Scientist: The target is an HPt domain-containing protein from Acidobacteriota: MAGLLPVLDPRPLQDLLDMGAEPGLVQELIGLLKEDVPPRILTLEKALGAADEGLSVQEAHQLKGATANLGLQRFADLAGRIEEGAREGRWEEARELVEALPAAYSEALAALLAAFPES

The starting antibody Fv, numbered sequentially along each chain, is: VH: EVQLVQSGAEVKKPGASVKVSCKASGYTFTNHVMHWVRQAPGQGLEWIGGIFIRRGESYYRRKFQGRVTMTADTSTSTVYMELSSLRSEDTAVYYCARGLDTSEGLEREVDYWGQGTLVTVSS VL: DVQVTQSPSSLSASVGDRVTITCRSSQSVDDSDGSYTFSWYLHKPGKAPQLLIYDDSYRASGVPDRFSGSGSGTDFTLTISSLQPEDFATYYCLQIGLLPLTFGQGTKVEIK

Predicted complex (target, then binder):
């Protein structure tokens, strides 16, 4: 299922550029992603290990929303599946899924930088 | 407590400009996009554009490009929307609306709204 | 631009009725790819719009559980399971999957 989604849909960021945003905004959004996502993955891993439903759902939801807004469909799908698992008490499934987030993040970042390079 | 307090009603003639302010409180101003939405009499809601506060970068629905400017003053936590070359069809209530937290990226949903500012354009 | 068609435009209902409002987008903004697609707002005359449902199906803080949102693909639904006197208002959906953001035209819910 996740392998059928593109790593990146460029439309969300291209739409901003088409509406008058300067390329610097896109680079700042990528920078925010680089600062925020890795530590949030670590927090989510800990929350899932502790079976903390509130924190697990909150962190997974934030990861899904932030990455979906940038068109990172494959990562966002994985984060959404973790959120659903945590909300429904499927802890073993969610813990297995979160192990894939670091690699999914690396793939997503590479795709973003390829599509929207710094000048 | 999140609050968005807008400037008062305006009456303008066609061809003039209007500048509506929206003062935010109760949250970290630079962590959110501010959106502007309007409602003409008897009509639905229409999104105008948004401003990424941290950079002061704006993006506008194509219909409004060239006539609208959105700016932010972080020292007063205030966003401004200026609409120029006003026409009678610009008569509407104008709302600022806070986007969700942008610390992890750009958010498109709005959660808190200002009280609205009626702008009337009449000859 | 994604066009959003909201139906019905108006309806008359009694307290206690189940009310269903739908929005259909002109192209898929489906969250099966991880995107959030729609939010729902209540708007009363003289007041600011109020967020009811965000990220397709999540109730905003303080919103009663008689409000629920669902849907996928191009079709999204707001349901009020048992209409209350305070629920008479105009309801709007907002598609959030693609820019520009687009509202449905609204559904006015009136007392019968």
């Amino acid at each position: 299922m996740a392998g059928l989604l593109p790593v990146l849909d460029p439309r969300p960021l291209q739409d901003l550029l088409d509406m008058g945003a300067e390329p610097g905004l896109v680079q700042e959004l990528i920078g925010l992603l680089k600062e925020d996502v890795p530590p949030r993955i670590l927090t989510l891993e800990k929350a899932l290990g502790a079976a903390d439903e509130g924190l697990s759902v909150q962190e997974a939801h934030q990861l899904k929303g932030a990455t979906a807004n940038l068109g990172l469909q494959r990562f966002a799908d994985l984060a959404g599946r973790i959120e659903e698992g945590a909300r429904e008490g499927r802890w073993e499934e969610a813990r297995e899924l979160v192990e894939a987030l670091p690699a999914a993040y690396s793939e997503a970042l590479a795709a973003l930088l390829a599509a929207f390079p710094e000048s | 407590e999140v609050q968005l307090v807008q400037s008062g009603a305006e009456v303008k003639k066609p061809g003039a400009s209007v500048k509506v302010s929206c003062k935010a409180s109760g949250y970290t101003f630079t962590n959110h996009v501010m959106h502007w939405v309007r409602q003409a009499p008897g009509q639905g809601l229409e999104w105008i554009g948004g401003i990424f506060i941290r950079r002061g970068e704006s993006y506008y629905r194509r219909k409004f490009q060239g006539r609208v400017t959105m700016t932010a003053d972080t020292s007063t936590s205030t966003v401004y929307m200026e609409l120029s070359s006003l026409r009678s069809e610009d008569t509407a209530v104008y709302y600022c609306a806070r986007g969700l937290d942008t610390s992890e990226g750009l958010e498109r949903e709005v959660d808190y709204w200002g009280q609205g500012t009626l702008v009337t354009v009449s000859s | 631009d994604v066009q959003v068609t909201q139906s019905p435009s108006s309806l008359s209902a009694s307290v206690g009725d189940r009310v269903t409002i739908t929005c259909r987008s002109s192209q898929s903004v489906d969250d099966s790819d991880g995107s959030y697609t729609f939010s729902w707002y209540l708007h009363k005359p003289g007041k600011a719009p109020q967020l009811l449902i965000y990220d397709d199906s999540y109730r905003a803080s303080g919103v009663p559980d008689r409000f629920s949102g669902s849907g996928s693909g191009t079709d999204f639904t707001l349901t009020i399971s048992s209409l209350q006197p305070e629920d008479f208002a105009t309801y709007y959906c907002l598609q959030i999957g693609l820019l520009p953001l687009t509202f449905g035209q609204g559904t006015k819910v009136e007392i019968k």

Colleague: Every structure and effect on binding here is a computational prediction, not a measurement.

Scientist: Would heavy-chain F52H/light-chain L98K hurt the binder's grip?

Colleague: Yes, predicted binding weakens greatly. Phe52 rests against the target's Leu25, Glu28 and Leu29, while Leu98 only grazes its Arg11 and Asp15. Polar histidine may suit those target leucines poorly, but the variant has no reliable placement, and neither swap is isolated.

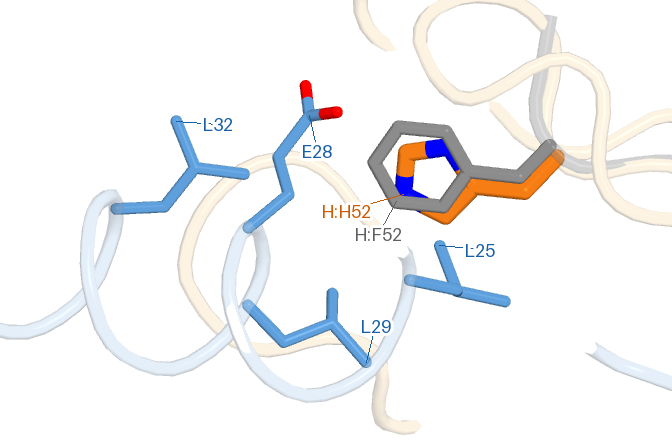
Heavy-chain F52H overlaid on the earlier pose, with the old side chain gray, the new one orange, and target Leu25, Glu28, Leu29 and Leu32 blue. Here and below, any dashes link polar atoms that lie close in one sampled model; only those that persist from model to model count as bonds in the text.

Scientist: Characterise the effect of heavy-chain F52R/light-chain Y58L.

Colleague: Very unfavourable in the prediction. Tyr58 lies against target His61 and hydrogen-bonds to target Glu83, a bond leucine cannot make. Arginine meanwhile brings charge to Phe52's largely hydrophobic patch. Either could hurt, and the new contacts are too uncertain to say which.

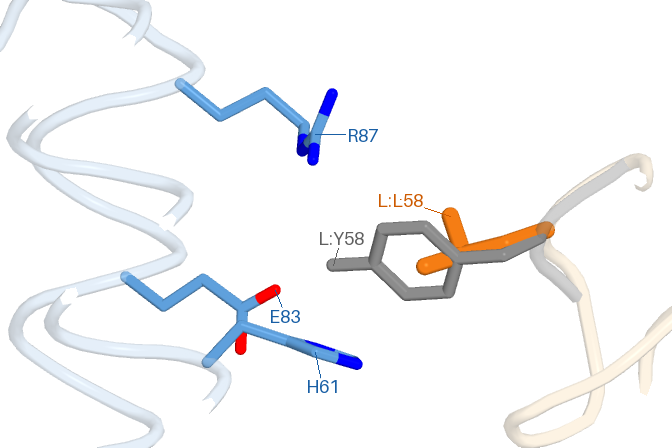
Light-chain Y58L overlaid on the earlier pose, with target His61, Glu83 and Arg87.

Scientist: How does heavy-chain E57D/light-chain S32Y fare?

Colleague: It is predicted to fare better, so both swaps carry forward. The shorter Asp57 still touches target Glu22 and Leu25, but no longer holds its negative charge close to Glu22, which may ease repulsion. Tyr32, like the serine, only skims the target. Neither swap can take sole credit.

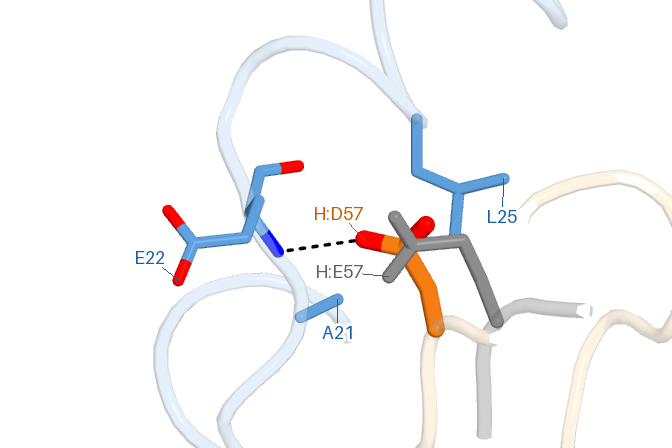
Heavy-chain E57D with target Ala21, Glu22 and Leu25.

Scientist: Is heavy-chain Y59K/light-chain D55W an improvement over the best design so far?

Colleague: No, it's a large predicted step backward. Tyr59 covers target Leu16 and Met19, and Asp55 hydrogen-bonds to target His61. No dependable pose emerges, but charge on a greasy patch and bulk at a polar contact are both plausible problems.

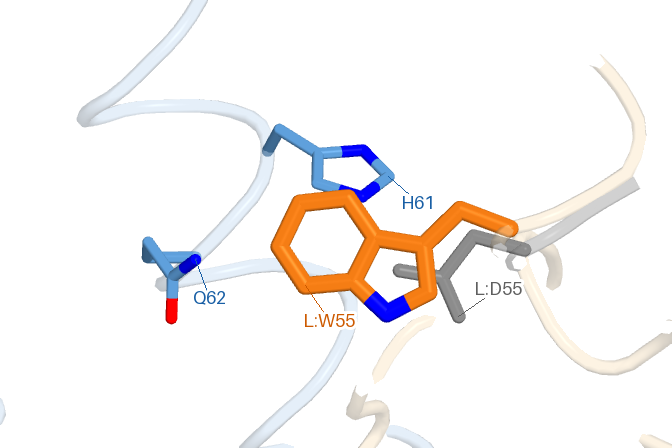
Light-chain D55W overlaid on the earlier pose, with target His61 and Gln62.

Scientist: Predict the consequence of heavy-chain L106D/light-chain I96Y.

Colleague: Probably much weaker engagement. Leu106, in CDR-H3, nestles among target Leu32, Ala66 and Leu70, where burying a carboxylate should be costly. Ile96 has no consistent target contact, though its swap may matter too, and the variant cannot be placed with confidence.

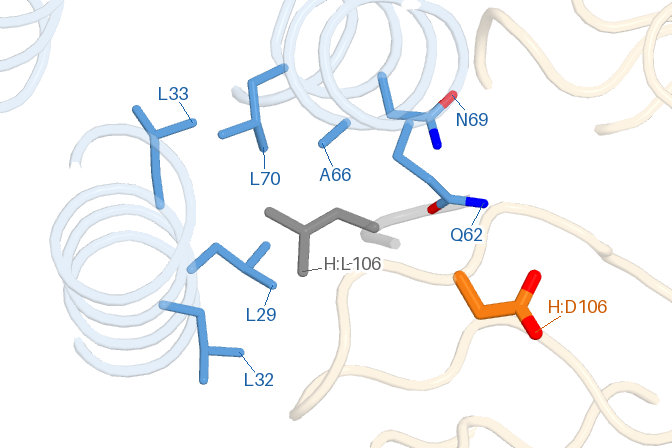
Heavy-chain L106D overlaid on the earlier pose, with target Leu32, Ala66, Asn69 and Leu70.

Scientist: Would light-chain Y32I/Y58Q hurt the grip?

Colleague: Yes, it is expected to weaken binding. Tyr58 now hydrogen-bonds to target His61, Glu83 and Arg87, whereas glutamine merely brushes Arg87. Binder position 32 stays peripheral, so the lost network seems the likelier cause.

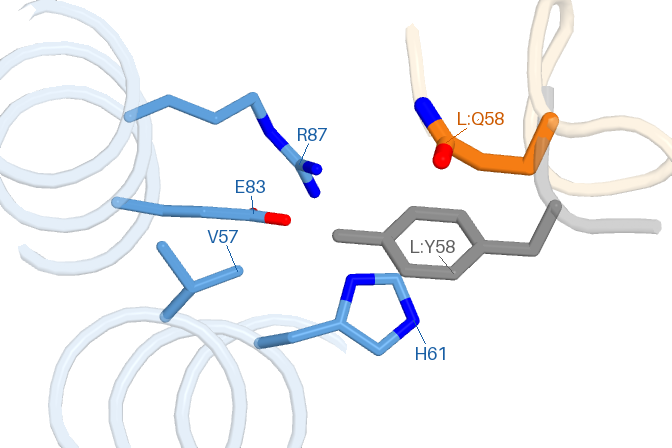
Light-chain Y58Q with target Val57, His61, Glu83 and Arg87.

Scientist: Characterise the effect of light-chain Y58H alone.

Colleague: Predicted binding suffers greatly. Histidine keeps the hydrogen bond to target Arg87 but loses His61 and Glu83. The smaller ring apparently cannot span this polar cluster.

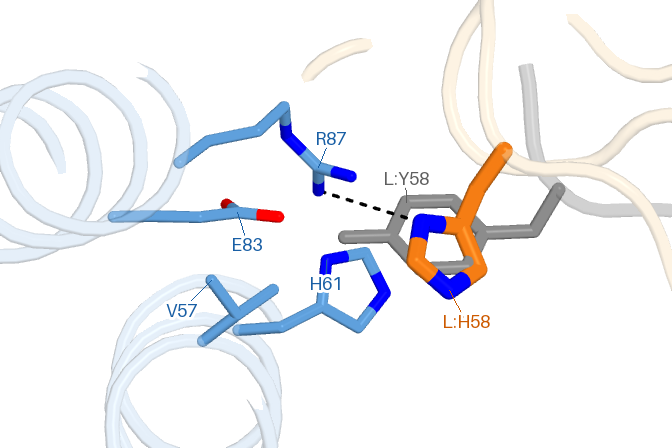
Light-chain Y58H with target Val57, His61, Glu83 and Arg87.

Scientist: How does heavy-chain D57Q/E107K compare with the best design so far?

Colleague: It fares better in the prediction, and both swaps are kept. Gln57 retains contact with target Glu22 and Leu25 without carrying a negative charge. Glu107 grazes target His61, while Lys107 grazes target Gln62 and Asn69. Shedding acidic groups may suit this acidic target, though the trial doesn't separate the swaps.

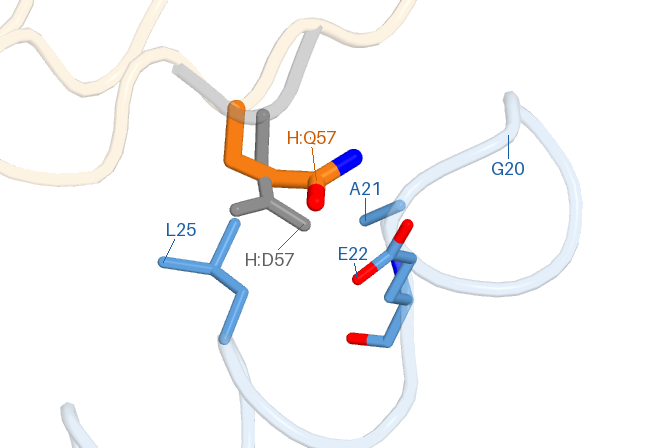
Heavy-chain D57Q with target Gly20, Ala21, Glu22 and Leu25.

Scientist: Is light-chain Y58F an improvement?

Colleague: No, modelled binding falls sharply. The ring still leans on target His61, but the hydrogen bonds to His61, Glu83 and Arg87 vanish. Since the swap removes only a hydroxyl, that group appears crucial.

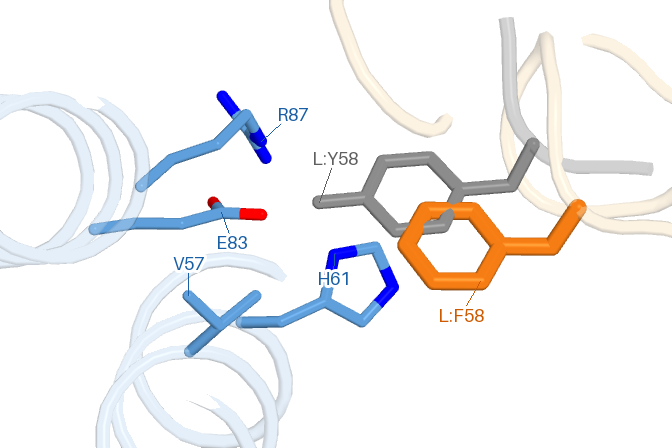
Light-chain Y58F with target Val57, His61, Glu83 and Arg87.

Scientist: What do you predict for heavy-chain Y59M/light-chain S35L?

Colleague: Probably far weaker engagement. Tyr59 spreads across target Leu16, Met19 and Leu25, while methionine scarcely reaches Leu16. The binder's Leu35 gains contact with target Lys64 and Ala68, yet the pair still loses, perhaps because a flexible side chain cannot replace the broad ring.

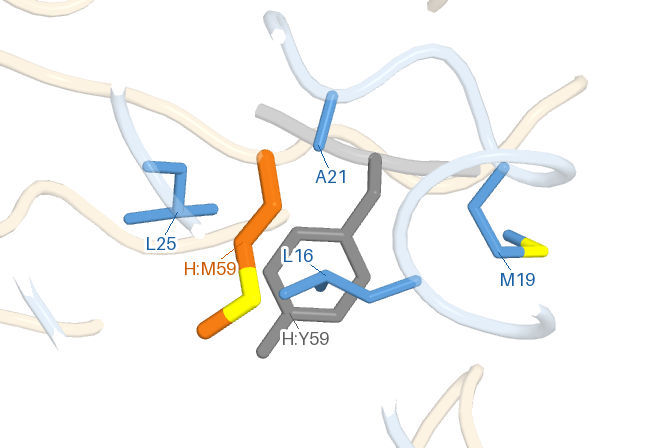
Heavy-chain Y59M with target Leu16, Met19, Ala21 and Leu25.

Scientist: Would heavy-chain R55E/light-chain Y32E hurt the grip?

Colleague: Yes, computed binding weakens. Heavy-chain Arg55 and its neighbour Arg54 lose their salt bridges to target Glu28. The new Glu55 sits near that same acid, and Glu32 near target Asp77, so repulsion at either site could contribute.

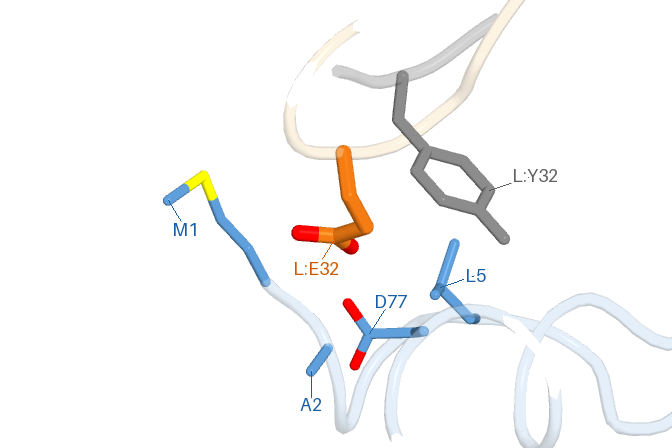
Light-chain Y32E, with the old binder overlaid on the new pose, beside target Met1, Ala2, Leu5 and Asp77.

Scientist: Characterise the effect of heavy-chain R55W/L106I.

Colleague: Neutral: predicted binding is about the same, and neither swap is kept. The salt bridges to target Glu28 go, but Trp55 hydrogen-bonds to it and covers target Leu25, Leu29 and Leu32. Ile106 keeps target Leu70 and the backbone bond to Asn69, while shifting toward Leu29. Gains and losses may cancel.

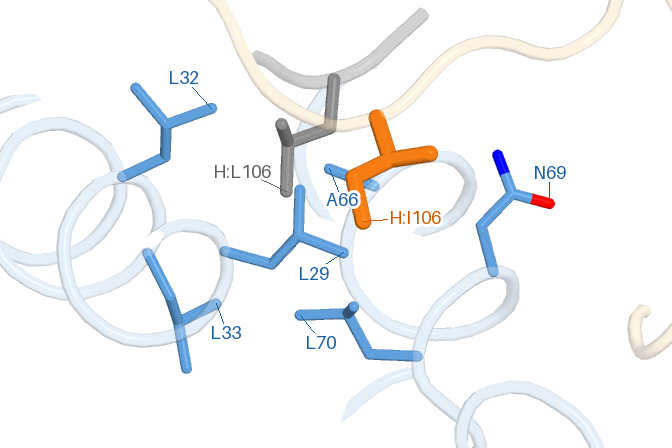
Heavy-chain L106I with target Leu29, Leu32, Leu33, Ala66, Asn69 and Leu70.

Scientist: How does heavy-chain L106F fare?

Colleague: About equally in the prediction, so leucine stays. Phenylalanine trades target Leu32, Leu33 and Ala66 for Leu16 and Leu29, retaining Leu70 and the backbone bond to Asn69. This patch seems to accept different hydrophobic shapes.

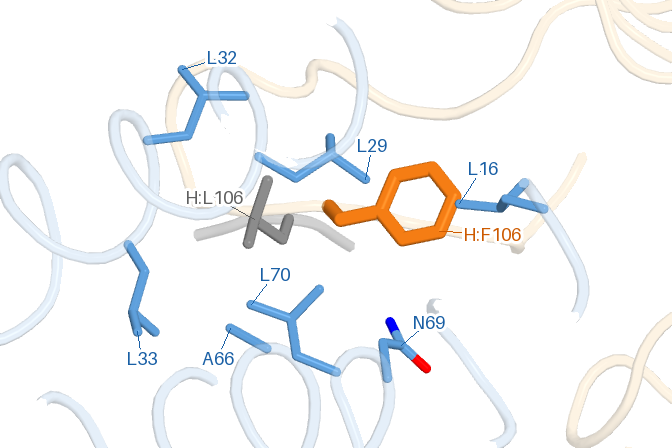
Heavy-chain L106F with target Leu16, Leu29, Leu32, Leu33, Ala66, Asn69 and Leu70.

Scientist: Is light-chain G97Y an improvement over the best design so far?

Colleague: Yes, a predicted improvement, and it carries forward. The CDR-L3 glycine hardly reaches target Pro12. Tyrosine lies against target Pro12 and Gly71 and hydrogen-bonds to Asp9 and Gln73, apparently filling unused space with both a ring and a polar tip.

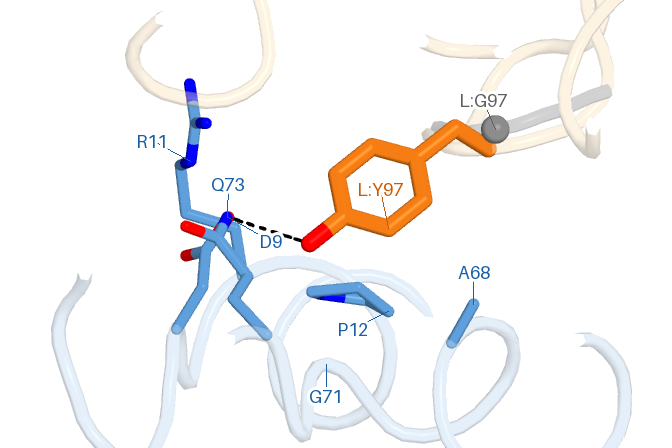
Light-chain G97Y with target Asp9, Pro12, Gly71 and Gln73.

Scientist: Predict the consequence of heavy-chain K107E.

Colleague: Probably weaker engagement. Lys107 now rests against target Gln62, whereas glutamate only brushes target Asn69. Neighbouring heavy-chain Leu106 also loses target Leu32 and Ala66. This reversal suggests the lysine helps in its own right, perhaps through charge or loop positioning.

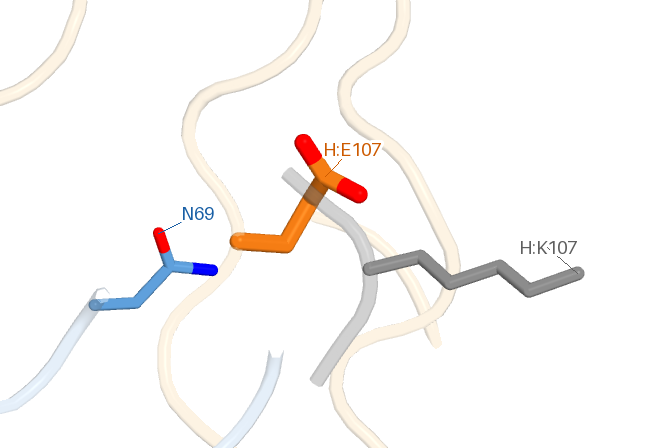
Heavy-chain K107E, with the old binder overlaid on the new pose, beside target Asn69.

Scientist: Would heavy-chain F52N hurt the grip?

Colleague: Yes, binding is predicted to weaken. Phe52 presses against target Leu25 and Glu28, while asparagine just skims Leu25. A small polar side chain probably leaves that helix face poorly covered.

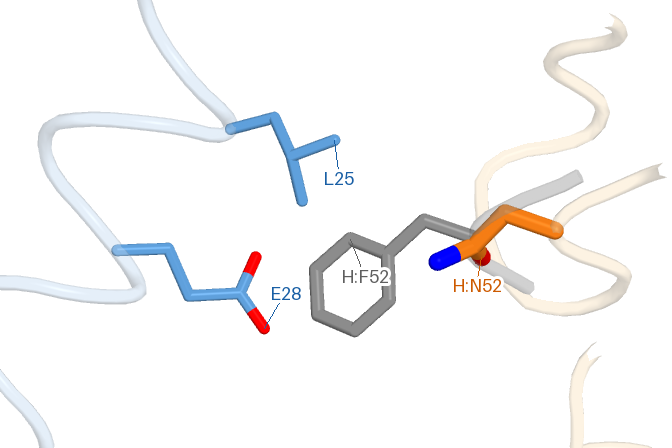
Heavy-chain F52N with target Leu25 and Glu28.

Scientist: Which design is best overall?

Colleague: The one carrying heavy-chain E57Q/E107K and light-chain S32Y/G97Y. It has a confidently modelled interface and is predicted to bind far better than the start: VH: EVQLVQSGAEVKKPGASVKVSCKASGYTFTNHVMHWVRQAPGQGLEWIGGIFIRRGQSYYRRKFQGRVTMTADTSTSTVYMELSSLRSEDTAVYYCARGLDTSEGLKREVDYWGQGTLVTVSS VL: DVQVTQSPSSLSASVGDRVTITCRSSQSVDDYDGSYTFSWYLHKPGKAPQLLIYDDSYRASGVPDRFSGSGSGTDFTLTISSLQPEDFATYYCLQIYLLPLTFGQGTKVEIK

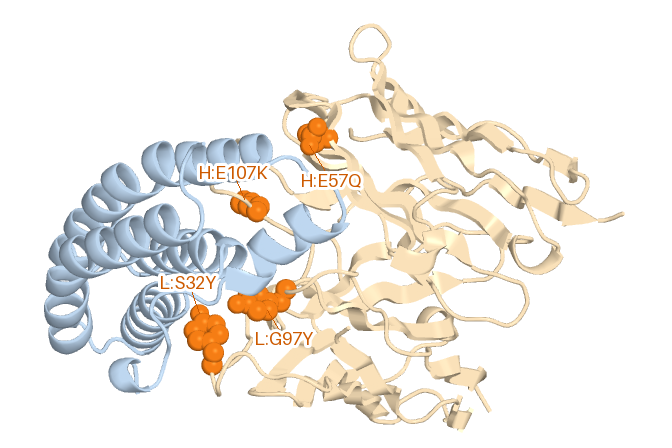
The final complex, with the target pale blue, the binder pale orange and side chains that differ from the start as orange spheres.

Scientist: What does this target want from a binder?

Colleague: On the light chain, the predictions favour tyrosines that both pack and hydrogen-bond: Tyr58 at target His61, Glu83 and Arg87, and Tyr97 at target Asp9, Pro12 and Gln73. On the heavy chain, they favour covering the target's leucine-rich helices with Phe52, a hydrophobic residue at 106 and probably Tyr59, although that one is only changed in paired swaps.

Around that core, they favour heavy-chain Lys107 over glutamate and, more tentatively, neutral Gln57 near target Glu22 and arginine or tryptophan at heavy-chain 55 facing target Glu28. They argue against placing acids beside the target's acids, putting charged or small polar groups on its hydrophobic patches, and giving up the hydroxyl of light-chain Tyr58.